# Minibinder mutations against a Chloroflexota MarR family regulator

Target, a MarR family transcriptional regulator from Chloroflexota: MTITPARTQRKPDRAQRKSGIRGTTSFLFVQVARRHRKRAGELLGELGLHLGQEMILEALWTRGALSQSELAEHAGVRRATMTVALRPLEKAGLIERTCDPDDLRIMRVVATEKSLTLRPKVYAAWGKLNQEMISGLDPDERRTFERVLRKVRNSLRDHTT

Starting design, a 77-residue minibinder: GEEIREEVERKMEEYKQAPDPEKGYDQAVDEIQERLARLVKSGEITEKEREELEKIMEEKANPPESYVADYMAGFLQ

In silico complex, binder last:
Amino acid sequence: MTITPARTQRKPDRAQRKSGIRGTTSFLFVQVARRHRKRAGELLGELGLHLGQEMILEALWTRGALSQSELAEHAGVRRATMTVALRPLEKAGLIERTCDPDDLRIMRVVATEKSLTLRPKVYAAWGKLNQEMISGLDPDERRTFERVLRKVRNSLRDHTT
Amino acid sequence: GEEIREEVERKMEEYKQAPDPEKGYDQAVDEIQERLARLVKSGEITEKEREELEKIMEEKANPPESYVADYMAGFLQ
Repeated sequence: MTITPARTQRKPDRAQRKSGIRGTTSFLFVQVARRHRKRAGELLGELGLHLGQEMILEALWTRGALSQSELAEHAGVRRATMTVALRPLEKAGLIERTCDPDDLRIMRVVATEKSLTLRPKVYAAWGKLNQEMISGLDPDERRTFERVLRKVRNSLRDHTT
Repeated sequence: GEEIREEVERKMEEYKQAPDPEKGYDQAVDEIQERLARLVKSGEITEKEREELEKIMEEKANPPESYVADYMAGFLQ
């Protein structure tokens, strides 16, 4: 014979739970960033591209031939990292790499004619991503969103220097 | 008008000479948007004219190279 003890009910106070990581605005931002990255990867993946490769191609489409060192500087990565990133694009026939005729130590990178068929599709994919991201926002909310995103980016930079 | 368009174009270029071009760029965008909002509220421009000026701001946008590099490095490394 057992008697169930009386249960005490404690209602958690919102203030008592706000200290957790999962309740922070910063954690919400992580979730937004992950969803954006996943969707961008899906849309570019339909074109056979990994994230970041579209910006390599855009640099070549807009600036013409660039050295691997110039591309690495543009991408904020070491030259060795850029060399690895370029291999799949070369294998897919989207870029060509040749030695600079004036200095054989310099590798020149050019976008191929095949890659030009992707250019409008890359822009359309980014446009679709942007439209999906803002689809639930009215024009004033969109403007506010852009403004506060810039403020947050600046705040994070100011505190990390 | 034409004076507002010239102001937008000028601000999108002048940030490059600021001591901190990243802050200067973001400040220029904020100042343009704030001014455009006031001009719509006062009736000096229409919402359609505001949208056209925002397109000019976007077309003249040349954000600091560090912003482009931040994006690319995040996915290439």

The site has two parts. The binder's helices 2 and 3 face a target surface rich in arginine, including Arg143, Arg150, Arg153 and Arg157. Its helix 4 lies against a more hydrophobic patch formed by the target's Leu51, Gly52, Met55, Ile56, His74, Ala75 and Trp126. Every structure and outcome described here is computed rather than measured.

Mutant 1. With leucine 76 changed to asparagine, the binder is predicted to underperform the starting design. Leu76, in helix 4, packs against the target's Gly52 and Ile56, whereas the mutant has no reliable modelled placement. A polar amide probably suits this nonpolar spot poorly.

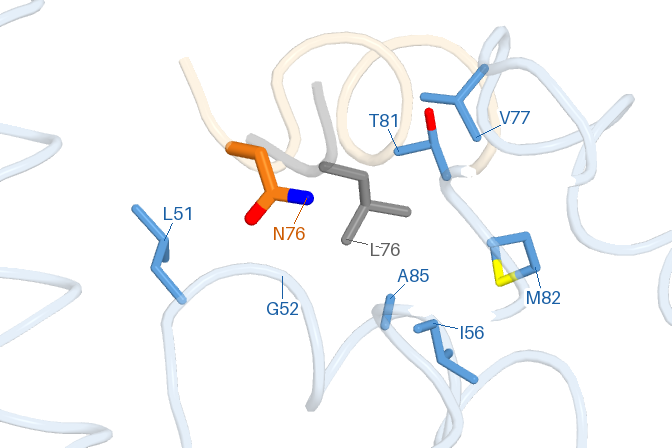
Leucine 76 to asparagine near the target's Gly52 and Ile56, with the old side chain gray, the new one orange and target residues blue. The close-ups each come from a single predicted structure, whose polar contacts are dashed; the text counts only contacts that most of the models share.

Mutant 2. Consider valine 29 to leucine, which raises predicted affinity over the starting design. Both side chains rest against the target's Arg150 from helix 2, and the longer leucine may cover the arginine's hydrocarbon stem better. The binder's Lys23 also eases away from the target's Arg157, possibly relieving repulsion. Leu29 is carried forward.

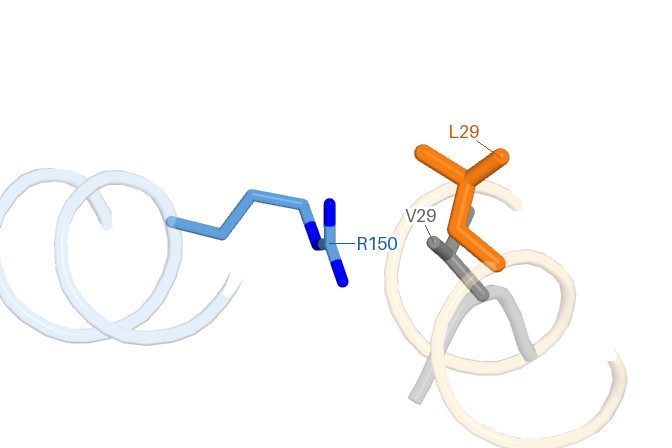
Valine 29 to leucine beside the target's Arg150.

Mutant 3. Glutamine 33 to methionine, glutamate 51 to arginine and phenylalanine 75 to tyrosine together give modelled binding far inferior to the best design so far. No dependable pose emerges. Methionine cannot replace Gln33's hydrogen bond to the target's Arg150, binder position 51 turns positive near the target's Arg143, and a hydroxyl joins the ring that lay against the target's Arg37 and Leu51. Any of these could contribute.

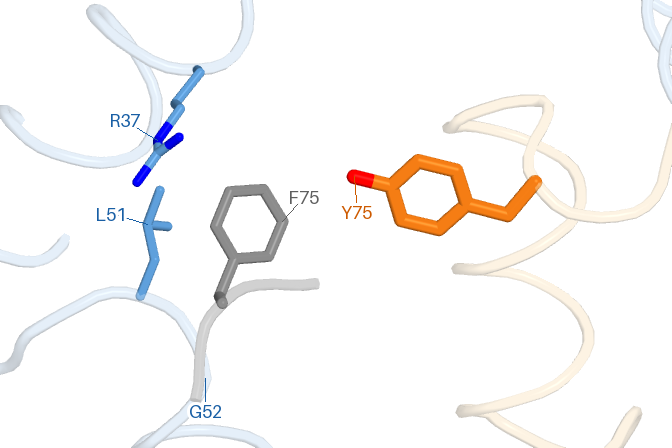
Phenylalanine 75 to tyrosine, overlaid on the earlier pose near the target's Arg37 and Leu51.

Mutant 4. With glutamate 47 to tyrosine, arginine 50 to valine and alanine 73 to leucine, predicted binding worsens sharply, and the binder's position is uncertain. Glu47 can no longer form its salt bridge to the target's Arg143, which Arg50 also leans on despite their like charges. Leucine adds bulk where the binder's backbone hydrogen-bonds to that of the target's Ala75. The effects cannot be separated here.

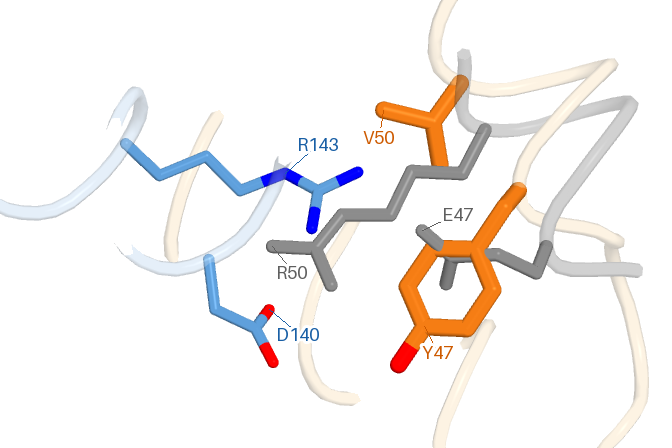
Glutamate 47 to tyrosine and arginine 50 to valine, overlaid on the earlier pose near the target's Asp140 and Arg143.

Mutant 5. Under glutamate 22 to glutamine, glutamate 47 to lysine and tyrosine 71 to leucine, computed affinity moves far downward, with no convincing complex. The two glutamates had paired with the target's Arg157 and Arg143, respectively. Tyr71 had hydrogen-bonded to the target's Glu54 and packed against its Met55 and Trp126. Lost charge pairing and the lost ring are both plausible causes.

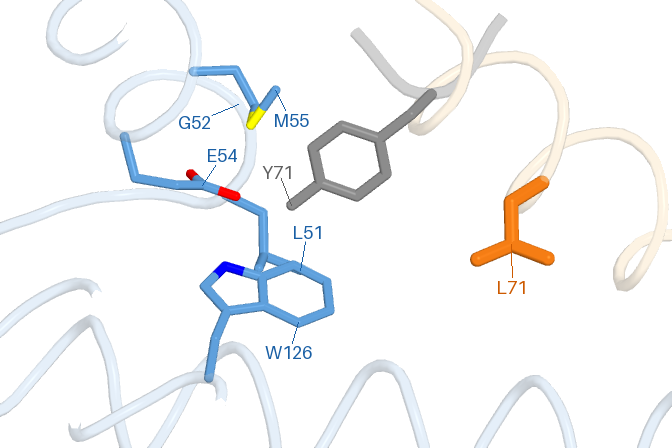
Tyrosine 71 to leucine, overlaid on the earlier pose near the target's Glu54, Met55 and Trp126.

Mutant 6. Phenylalanine 75 to tyrosine, on its own, is expected to underperform the best design so far. Phe75 lies against the target's Arg37 and Leu51, but the tyrosine version cannot be placed with confidence. The added hydroxyl seems unfavorable in this sequence background.

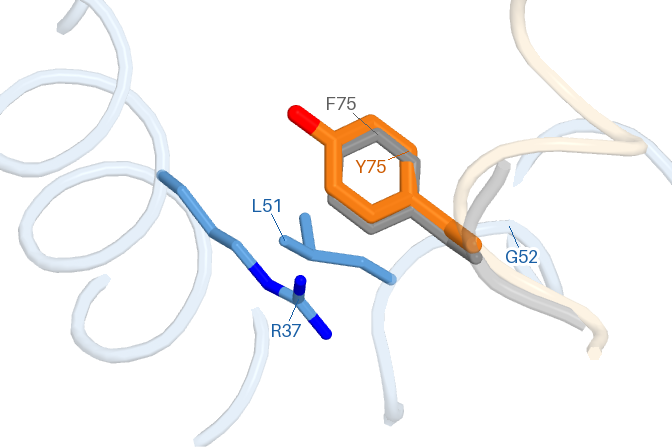
Phenylalanine 75 to tyrosine beside the target's Arg37, Leu51 and Gly52.

Mutant 7. Consider glutamate 65 to lysine, alanine 73 to serine and phenylalanine 75 to tyrosine. Relative to the best design so far, predicted affinity is raised. Tyr75 keeps the packing against the target's Arg37 and Leu51, and Ser73 keeps the backbone bond to its Ala75. Lys65 gives up the glutamate's hydrogen bond to the target's His74 and only grazes its Arg63. These contacts do not explain the gain, though tyrosine's effect appears to depend on one or both accompanying mutations. All three are kept.

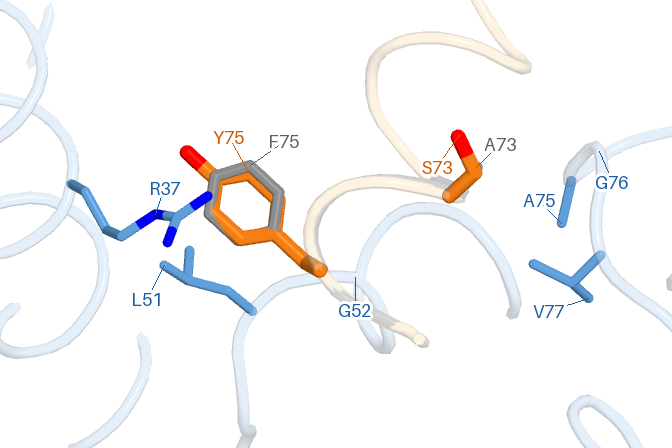
Phenylalanine 75 to tyrosine and alanine 73 to serine near the target's Arg37, Leu51 and Ala75.

Mutant 8. Set against the best design so far, glutamate 59 to alanine gives far inferior modelled binding and no trustworthy pose. Glu59, in helix 3, has no lasting contact with the target, so contacts offer no explanation. It might support the binder's fold or overall negative charge.

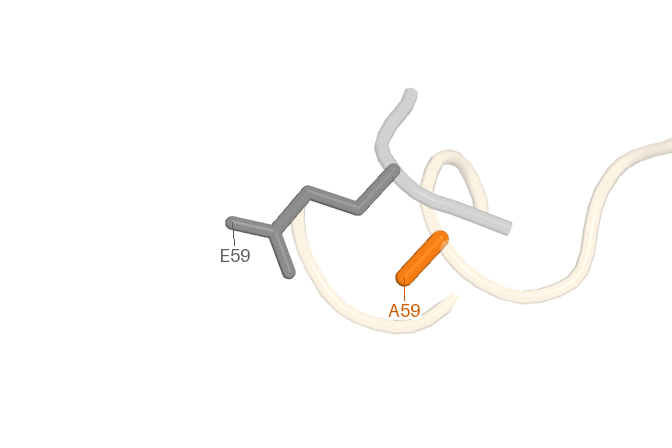
Glutamate 59 to alanine, overlaid on the earlier pose, with no target residue close enough to draw.

Mutant 9. With serine 73 to proline, predicted binding worsens greatly. Ser73 makes the backbone hydrogen bond to the target's Ala75, while the mutant finds no clear placement. Proline lacks a backbone NH and tends to bend helices, so it probably distorts helix 4.

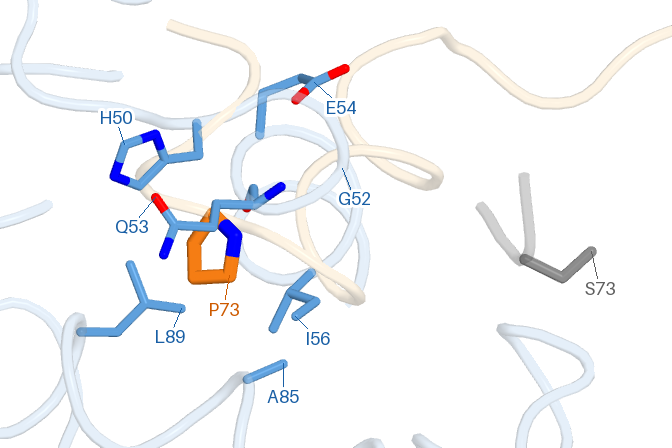
Serine 73 to proline, overlaid on the earlier pose near the target's Gly52, Gln53 and Ile56.

Mutant 10. Under serine 73 to leucine, expected affinity moves steeply downward, and the pose is again unresolved. Leucine suits helices, so size is the likelier problem. Alanine and serine both allow the close backbone approach to the target's Ala75, which a larger side chain may obstruct.

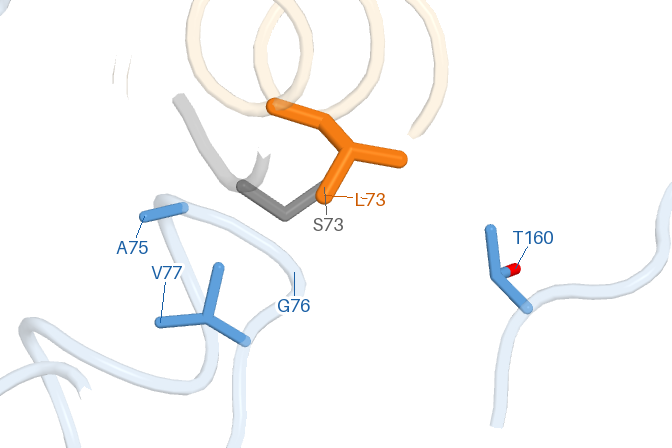
Serine 73 to leucine near the target's Ala75, Gly76 and Val77.

Mutant 11. The aspartate 30 to glutamine mutant is predicted to fall far short of the best design so far. Asp30, in helix 2, forms a salt bridge with the target's Arg150, and no credible complex is modelled without it. A neutral amide can hydrogen-bond but cannot balance the arginine's charge, which may be the cause.

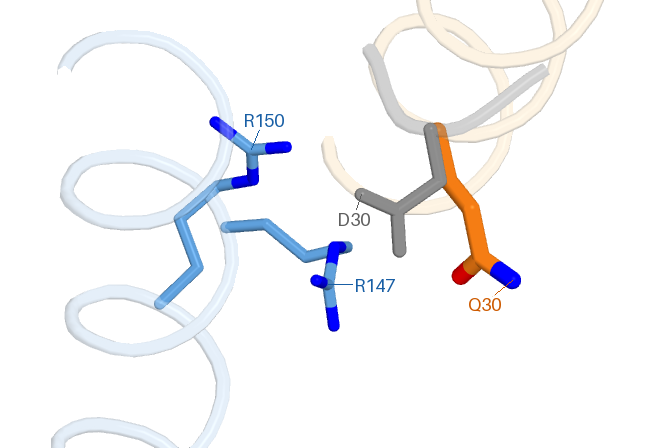
Aspartate 30 to glutamine, overlaid on the earlier pose near the target's Arg147 and Arg150.

Mutant 12. Consider lysine 23 to asparagine, which lowers computed affinity greatly and leaves the docking uncertain. Lys23 only brushes the target's Arg157, too little to explain the result. Asparagine's weaker preference for helices could unsettle the start of helix 2.

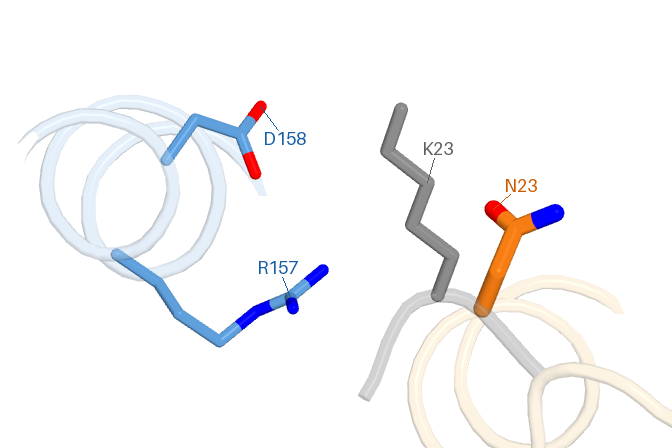
Lysine 23 to asparagine near the target's Arg157 and Asp158.

Mutant 13. Aspartate 26 to tryptophan, glutamate 51 to serine and methionine 72 to tryptophan yield predicted binding far inferior to the best design so far. No firm pose results. Asp26 had packed against the target's Arg150, paired with Arg153 and hydrogen-bonded to Asn154. The binder's Glu51 was peripheral, while its Met72 nestled among the target's Met55, Ile56, His74 and Ala75. Lost charge, added bulk or both may be responsible.

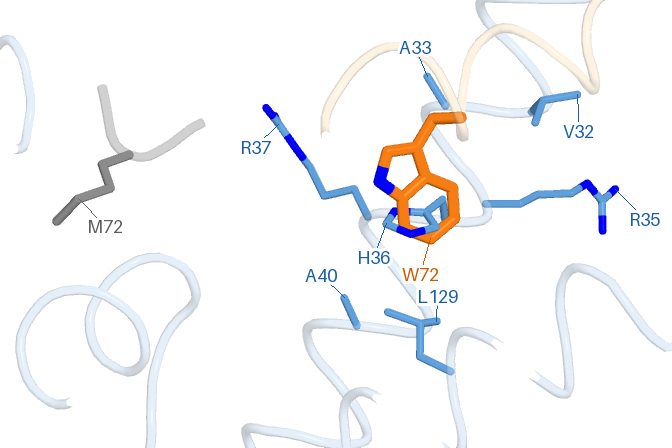
Methionine 72 to tryptophan, overlaid on the earlier pose near the target's Ala33, His36 and Arg37.

Mutant 14. With glutamate 51 to aspartate, modelled binding worsens severely, and the binder has no well-defined position. Glu51 makes only glancing contact with the target's Pro139 and Arg143, and the charge is unchanged, so the cause is unclear. Aspartate may be less suited to helix 3.

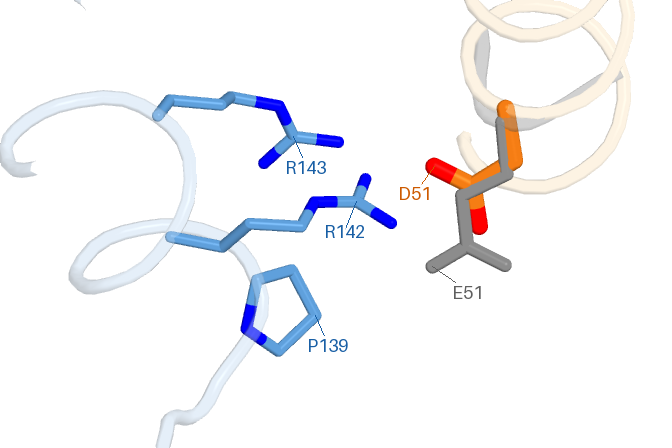
Glutamate 51 to aspartate, overlaid on the earlier pose near the target's Pro139, Arg142 and Arg143.

Mutant 15. Under leucine 76 to threonine, predicted affinity moves far downward. Leucine's fit against the target's Gly52 and Ile56 gives way to an unreliable pose. Like asparagine, threonine is smaller and more polar, which suggests this spot needs a sizeable hydrophobic group.

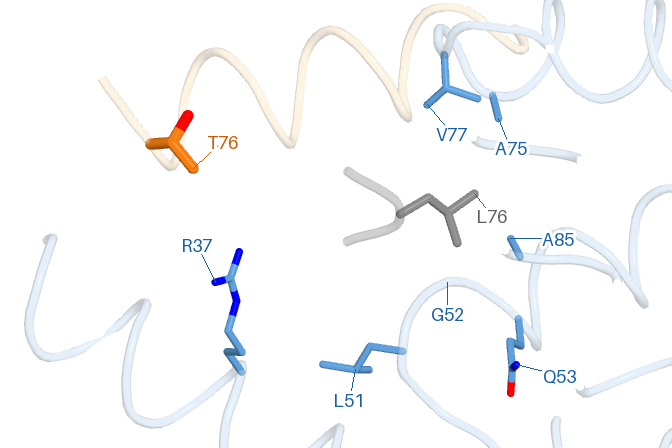
Leucine 76 to threonine, overlaid on the earlier pose near the target's Leu51, Gly52 and Val77.

Mutant 16. The mutant combining glutamate 54 to glutamine, methionine 72 to tyrosine and tyrosine 75 to histidine is expected to underperform the best design so far by a wide margin. It cannot be docked convincingly. The binder's Glu54 loses the charge that paired with the target's Arg143, a rigid ring replaces Met72 in the hydrophobic patch, and a smaller ring replaces the one against the target's Arg37 and Leu51. No single cause can be assigned.

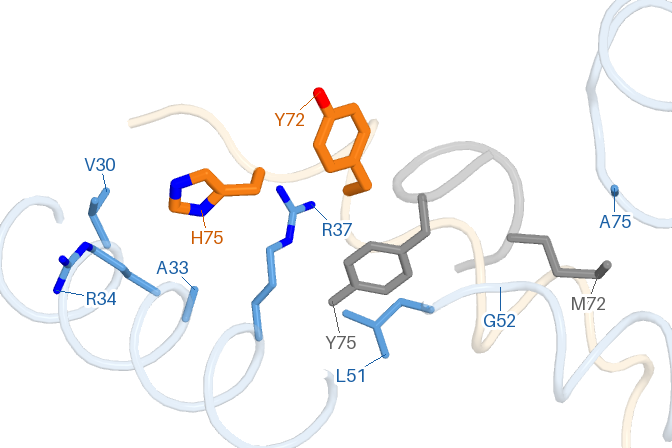
Methionine 72 to tyrosine and tyrosine 75 to histidine, overlaid on the earlier pose near the target's Arg37, Leu51 and Ala75.

Mutant 17. Consider glycine 74 to leucine. Relative to the best design so far, predicted affinity is greatly raised. Gly74 skims the target's Arg37, and Leu74 makes no persistent target contact. The binder even loses Asp26's hydrogen bond to the target's Asn154 and Gln77's packing against its Val77. Contacts do not account for the gain, but replacing flexible glycine may steady helix 4. Leu74 is retained.

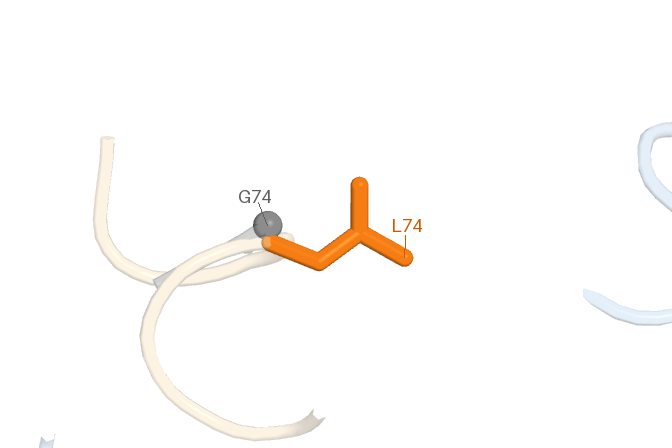
Glycine 74 to leucine, with no target residue close enough to draw.

Mutant 18. Set against the best design so far, methionine 72 to phenylalanine gives far inferior computed binding. Phe72 meets the same target residues, Met55, Ile56, His74 and Ala75, but the binder's Ser73 loses its backbone bond to Ala75. The rigid ring probably holds the helix slightly away where flexible methionine can adapt.

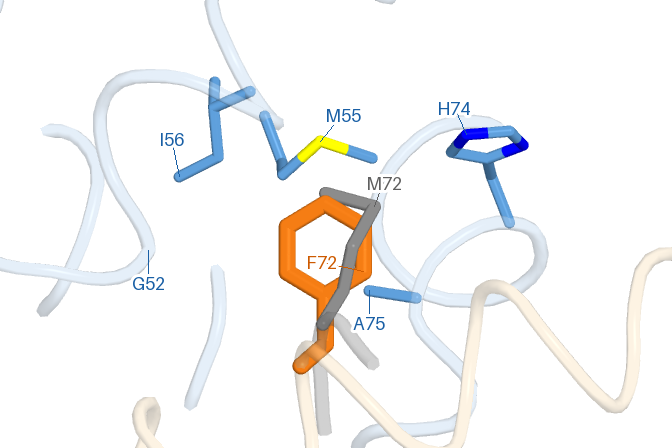
Methionine 72 to phenylalanine among the target's Met55, Ile56, His74 and Ala75.

The best design overall is mutant 17, which carries Leu29, Lys65, Ser73, Leu74 and Tyr75. It has a confidently modelled interface and is predicted to bind far better than the starting design.

Final sequence: GEEIREEVERKMEEYKQAPDPEKGYDQALDEIQERLARLVKSGEITEKEREELEKIMEEKANPPKSYVADYMSLYLQ

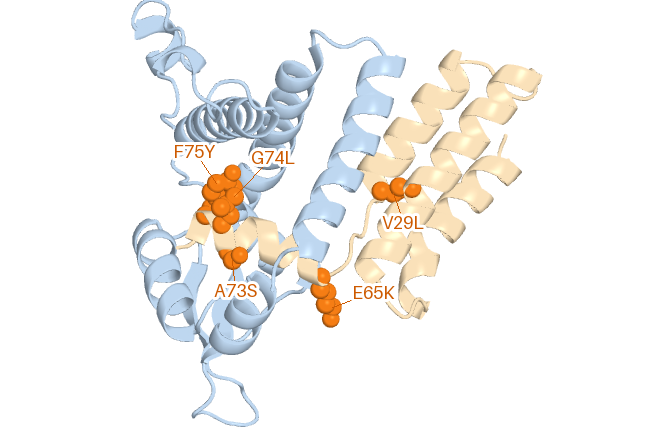
The final complex, with the target pale blue, the binder pale orange and side chains that differ from the start as orange spheres.

Against this target's arginines, the predictions favor acidic binder residues: Asp20 and Glu22 for Arg157, Asp26 for Arg153, Asp30 for Arg150, and Glu47 and Glu54 for Arg143. Of these, only Asp30 is tested alone. The binder's Leu29 and Tyr67 add packing against the target's Arg150 and Arg153, respectively.

At the hydrophobic patch, they favor a binder with Tyr71, flexible Met72, a small residue at 73 and hydrophobic Leu76. Position 75 holds an aromatic ring, with tyrosine favored only alongside the mutations at 65 and 73. Leucine is preferred to glycine at 74, possibly for helix stability.

The predictions disfavor neutralizing the binder's Asp30, aromatic rings at 72, proline or bulk at 73, and small polar residues at 76. They also argue for keeping its Lys23, Glu51 and Glu59, since residues with little target contact are not necessarily safe to change.